Side-chain swaps in a minibinder against a Chloroflexota protein

The target is the mycothiol-dependent maleylpyruvate isomerase metal-binding domain-containing protein from Chloroflexota.

Target sequence: MDRSFVDRNRLSTERIRRLAARLSDGEMQTPVGEHWTVAIVFAHLAFWDRRVMYVLDMTEQDGKLFIPEIDIFVNDLSLPLWAAIPPRAAARIAIETAETLDRRLEAFPPALLEEIHAYNKRWVDRSLHRGEHLDEADAALAR

Starting binder sequence: SVRRSPPLSRDEIEIYRLFKKDVFQAASVGPEIRRRIAEALSPNPDLVRVFEEALREVEAELAAQ

Co-folded model of the target and the binder:
């Protein structure tokens, strides 16, 4: 499979790092949409990158694609948790989780990675999810 | 919105547990932050229970280090 996702993932992780480094504590509280803040965006990114790491762990253990049972309402259920995390901690988790996941995806067994990618390319190319929410945060901060 | 939570799947429980460990490692979370999390989740008592169970497991692992 094409490996251009490696550079896209690394660039998206750098994007998280740069955003966290340049924001004031006040800007971390900037509303994003109706229910989130920039801090919550960081927590949200960390949570779903952790889900992908769980997919990698179980896929490697099973020797074949593992698809976790996750209800879409997890975002609604998780919002109070994400909002309760201190903003700078949410940013650190987002950066550290993204860095770890990028390295895991780069080193993952190629045949198993291809199975994951065929099922859902967003589990391999993390820039798609990270970029979507970082774009929303940037738009909110520009207002 | 407040919603009665269906039973969480085994995978959801494990992902919440793993994410909770990430939080504790990054934030050095003390009792105050844990209380804030519990209060924020109180409308969803099944989610509170799952988090408290995962928290106890993580605390036991940290205490054993």

Every structure and binding outcome here is computed rather than measured, and may be mistaken.

Could R3->D give the binder a tighter hold on the target? Prediction: no, the hold stays similar. In the binder's opening loop, R3 only grazes target D76, and aspartate finds no lasting partner, so reversing the charge probably disturbs little. The starting binder remains the parent sequence, the best so far, on which the next design is built.

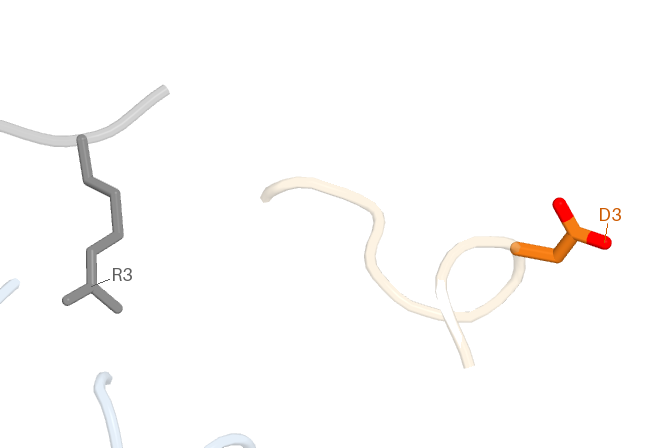
R3->D with the old binder laid onto the new pose, old side chain gray and new orange; target residues, blue elsewhere, are too distant to appear. Throughout, dashed lines are the polar contacts of just the one model drawn; the text goes by what most predictions agree on, which may be fewer bonds.

Is P6->R positive, negative or null for affinity? Prediction: null, most likely. The loop proline has no stable contact, whereas arginine forms a salt bridge with target D71. Meanwhile binder I15 loses touch with target I70, which may offset the new pairing. The parent sequence stands.

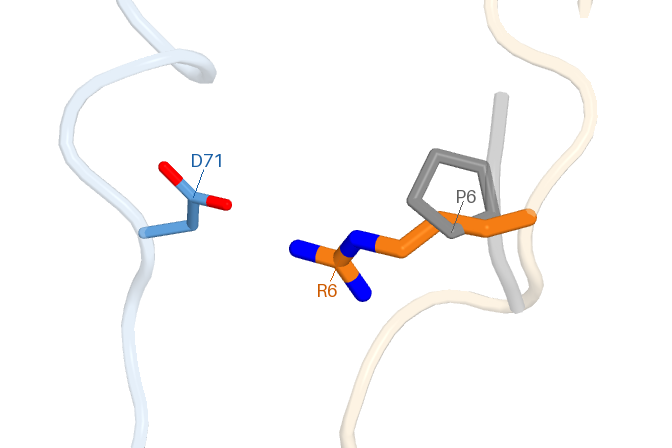
P6->R beside target D71.

V23->N: keep or toss, binding-wise? Prediction: toss; binding worsens greatly. On the binder's first helix, V23 nestles against target I85 and I93. With asparagine, the binder cannot be placed reliably, so there are no new contacts to read. A polar amide presumably suits those greasy neighbours poorly.

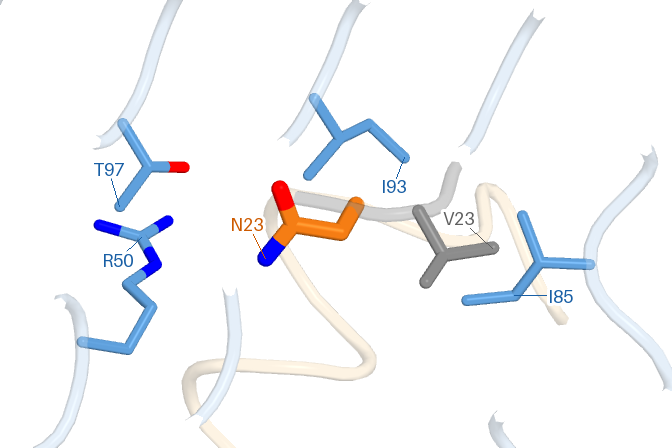
V23->N with target R50, I85, I93 and T97.

Could A40->I tighten the binder's grip? Prediction: no, the grip is about the same. Alanine and isoleucine both rest against target P80 from the binder's second helix. The extra bulk reaches no new partner, and although binder Y16 picks up target V74, the swap is left behind.

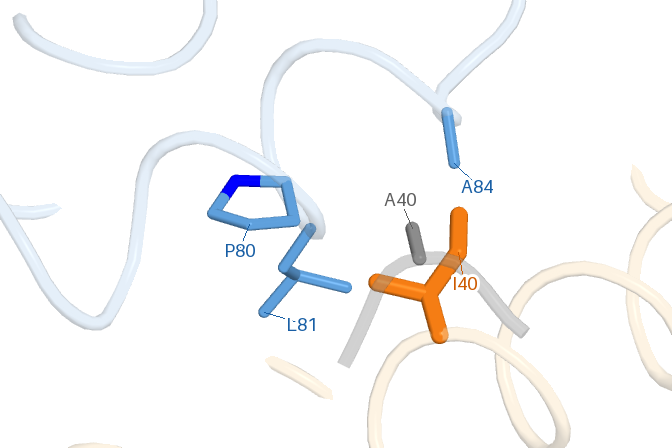
A40->I near target P80, L81 and A84.

How would you rate I15->A with A40->G for affinity: positive, negative or null? Prediction: null, most likely. Binder I15, on the first helix, touches target F47, R51, Y54 and I70, and alanine retains only F47. Glycine at 40 hardly reaches target P80. Binder D11 and Y16 adjust their contacts, but these shifts do not clearly explain why so much trimming is tolerated. Neither swap is adopted.

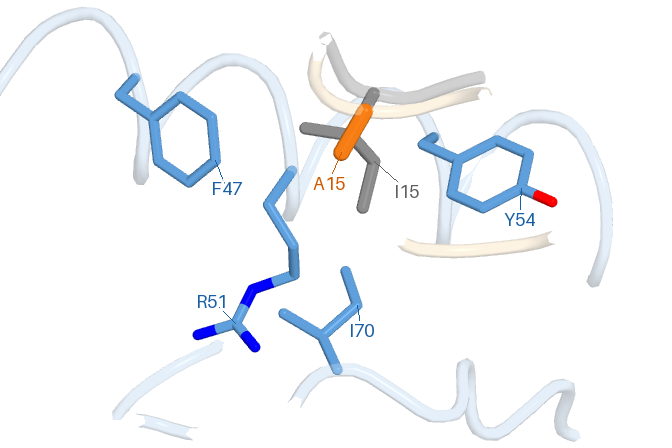
I15->A among target F47, R51, Y54 and I70.

L8->T with D11->H: keep or toss? Prediction: toss; binding is far weaker. Either residue at loop position 8 merely brushes target L77. At the start of the first helix, histidine preserves D11's contacts with target Y54, F66 and P68, but loses its hydrogen bond to the backbone of target E69. Binder S9 also stops leaning on E69. The lost bond is a plausible cause, though this design cannot separate the two swaps.

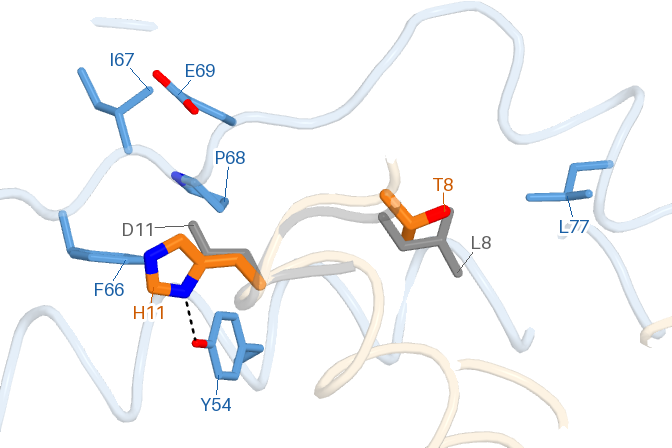
D11->H and L8->T with target Y54, F66, I67, P68, E69 and L77.

Could A27->L with A40->L give a tighter hold? Prediction: no, a looser one. Binder A27 skims target A89 and R92, while leucine there presses against target P86 and A89. Leucine at 40 keeps target P80 and adds A84. These added contacts do not explain the setback, although crowding is one possibility. Both alanines stay.

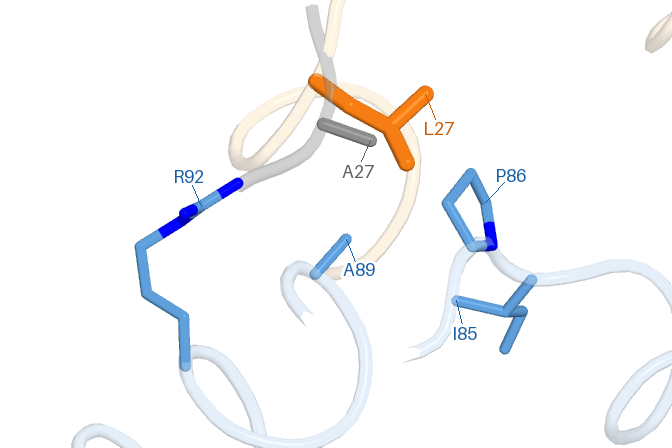
A27->L beside target I85, P86, A89 and R92.

Is I13->E positive, negative or null for affinity? Prediction: most likely null. Position 13 lies on the binder's first helix, but neither side chain engages the target steadily, so the new charge probably just meets water. The parent sequence is unchanged.

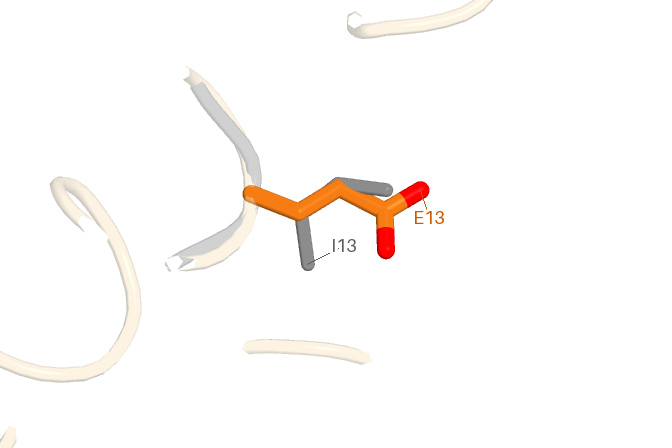
I13->E, with no target residue near enough to draw.

Y16->Q: keep or toss? Prediction: toss; binding falls sharply. From the first helix, Y16 lays its ring against target F47 and L81 and hydrogen-bonds to target S78. Glutamine sustains none of this, and binder E12 slips off target V74. The site appears to suit a broad hydrophobic ring with a polar tip.

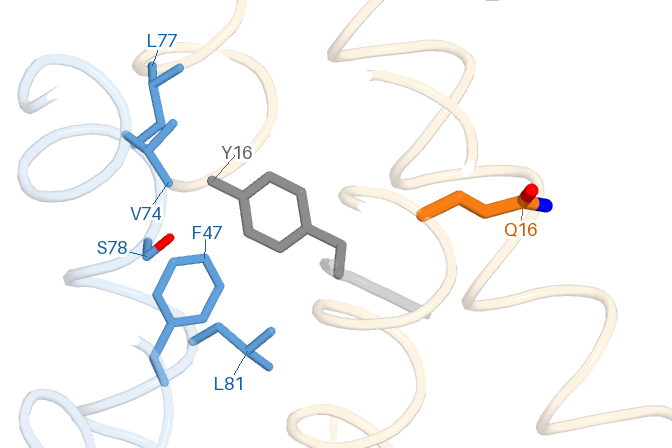
Y16->Q among target F47, V74, L77, S78 and L81.

Could F19->A with D22->L strengthen the hold? Prediction: no, it is far looser. Both sit on the first helix, where F19 fills a hydrophobic patch of target A46, F47, L81, W82 and I85, and D22 forms a salt bridge with target R50. The design yields no trustworthy bound arrangement and is dropped. Losing the ring, the charge or both could be responsible.

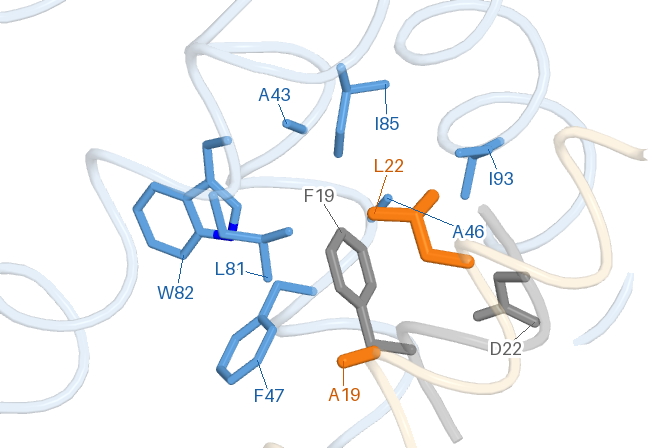
F19->A and D22->L laid onto the earlier design's pose, with target A43, A46, F47, L81, W82, I85 and I93.

How does P6->R with S28->G rate for affinity: positive, negative or null? Prediction: strongly positive, most likely. Neither original loop residue has a steady target contact. R6 now only grazes target E69 and D71, and G28 still has no partner. Elsewhere, binder R4, D22 and A27 gain contacts with target F73, I93 and P86, respectively. Since P6->R alone makes little difference, S28->G seems to matter, by itself or together with arginine. Perhaps glycine's flexible backbone lets the end of the first helix settle closer. This design becomes the parent sequence.

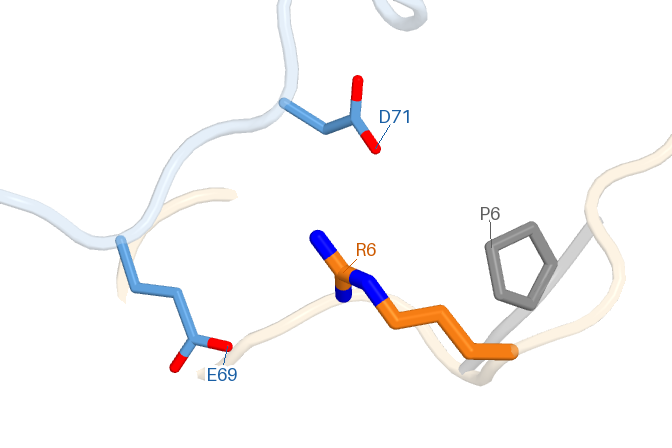
P6->R near target E69 and D71.

I15->Y: keep or toss? Prediction: either; binding is essentially unaffected. In this parent sequence, I15 touches target F47, R51 and Y54. Tyrosine trades Y54 for target R50 and I70 and hydrogen-bonds to the F47 backbone, while binder D11 and D22 lose target F66 and I93, respectively. Gains and losses may cancel, and isoleucine stays.

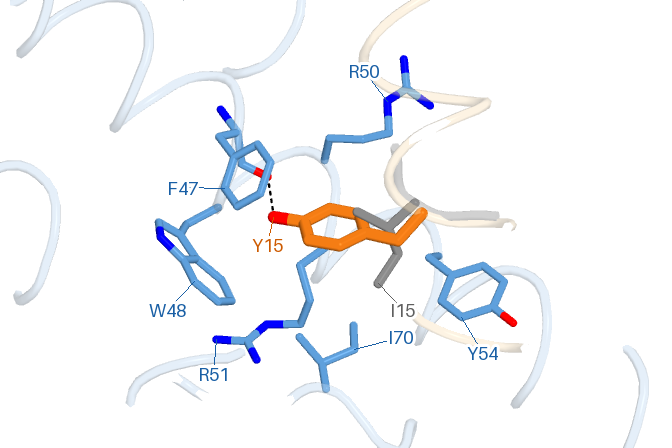
I15->Y with target F47, W48, R50, R51, Y54 and I70.

Could Q25->M give the binder a firmer grip? Prediction: no, the grip stays similar. Neither residue makes lasting target contact from this spot late in the first helix, so the greasier side chain apparently has nothing to bury itself against. Glutamine is retained.

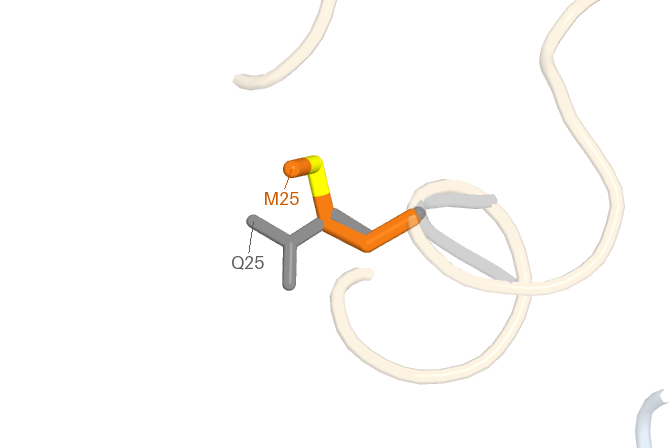
Q25->M, with no target residue close enough to show.

Is L18->Y positive, negative or null for affinity? Prediction: positive, most likely. On the first helix, L18 touches only target R50 in this parent sequence. Tyrosine also reaches target M53, Y54 and D57, hydrogen-bonding to D57 and, through its own backbone, to R50. A longer side chain with a hydroxyl may suit this partly polar surface. The swap joins the parent sequence.

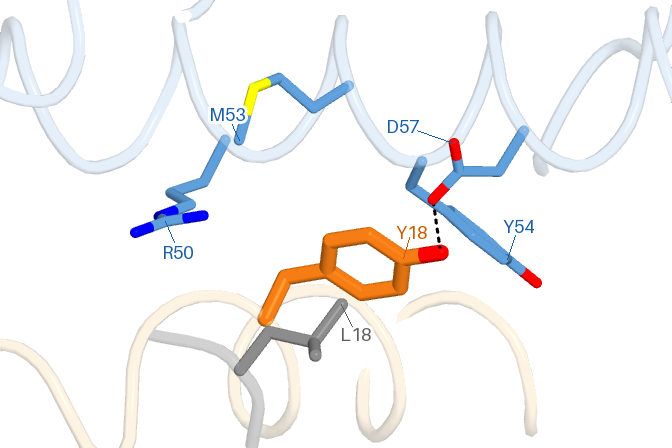
L18->Y alongside target R50, M53, Y54 and D57.

E12->F with L47->A: keep or toss? Prediction: toss; binding becomes much worse. On the first helix, E12 lies against target I70 and V74 and hydrogen-bonds to the backbone of target D71. Phenylalanine meets target F47 and V74 but cannot make that bond. On the third helix, shortening L47 nearly removes its contact with target L77. Binder Y16 also loses target F47 and its bond to S78, so the damage may spread beyond the swapped sites. Neither swap can be blamed alone.

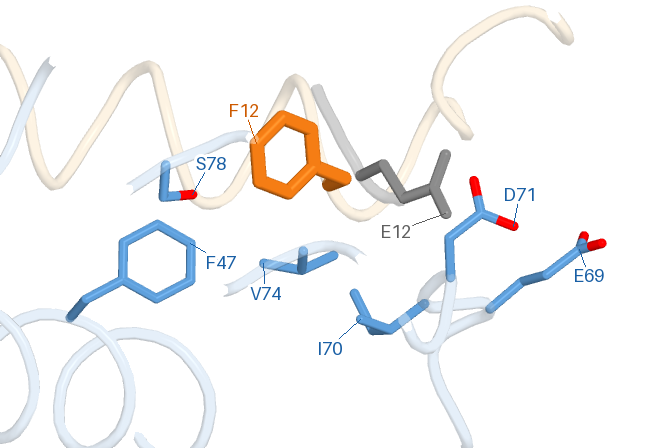
E12->F with target F47, E69, I70, D71, V74 and S78.

Could K20->L tighten the hold on the target? Prediction: yes, a tighter hold. Lysine at this first-helix position has no steady partner, whereas leucine settles against target L81, and binder Y16 gains target L77. Although binder Y18 loses its backbone bond to target R50, extending the hydrophobic cluster around L81 plausibly outweighs that. L20 is carried forward.

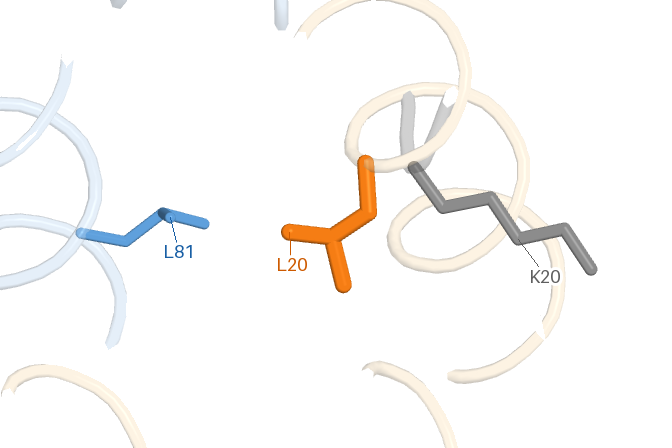
K20->L next to target L81.

How would you rate Y18->L for affinity: positive, negative or null? Prediction: null, most likely. With L20 present, binder Y18 is modelled touching only target R50, and leucine does the same. Tyrosine's earlier advantage may therefore depend on the surrounding sequence. The parent sequence keeps Y18.

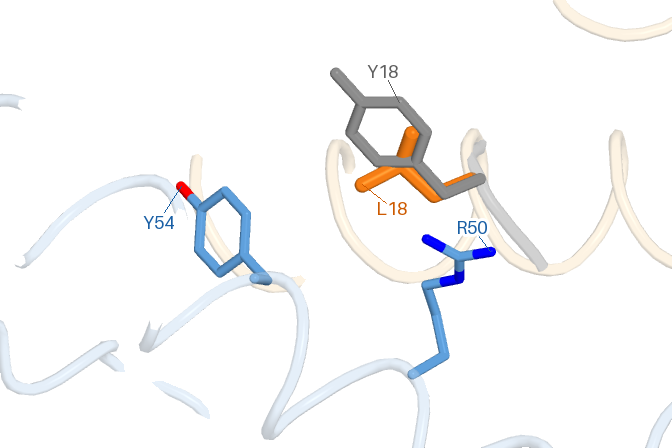
Y18->L beside target R50 and Y54.

The best design overall carries P6->R, L18->Y, K20->L and S28->G, and is predicted to bind far better than the start, with a confidently modelled interface.

Final binder sequence: SVRRSRPLSRDEIEIYRYFLKDVFQAAGVGPEIRRRIAEALSPNPDLVRVFEEALREVEAELAAQ

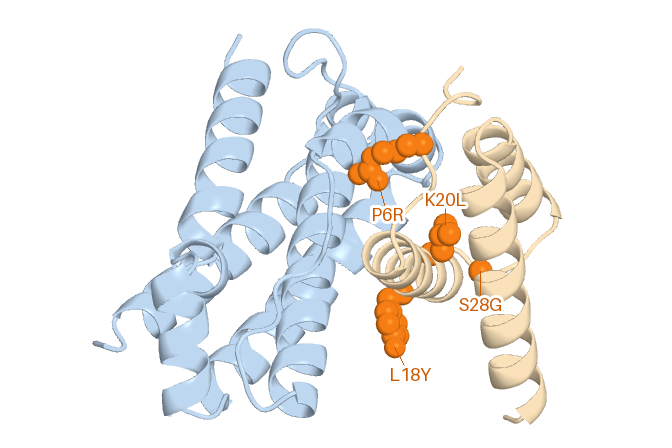
The whole final complex, target pale blue and binder pale orange, with side chains that differ from the start as orange spheres.

So what does this target want from a binder? The predictions favor a first helix with a hydrophobic face: tyrosine at 16 for target F47, S78 and L81, leucine at 20 for target L81, and a nonpolar residue like valine at 23 for target I85 and I93. They also favor keeping the binder's F19 ring, D22 opposite target R50, D11 and E12 bonded to the target's loop backbone, and L47 against target L77, though that evidence comes from paired swaps. Glycine at binder position 28 is favored in the company of R6. Position 18 accepts tyrosine or leucine once L20 is present, and positions 3, 13, 15 and 25 tolerate the swaps tried.

The predictions argue against polar amides at binder positions 16 and 23, against leucines at 27 and 40 together, and against assuming that more contacts must mean a tighter hold.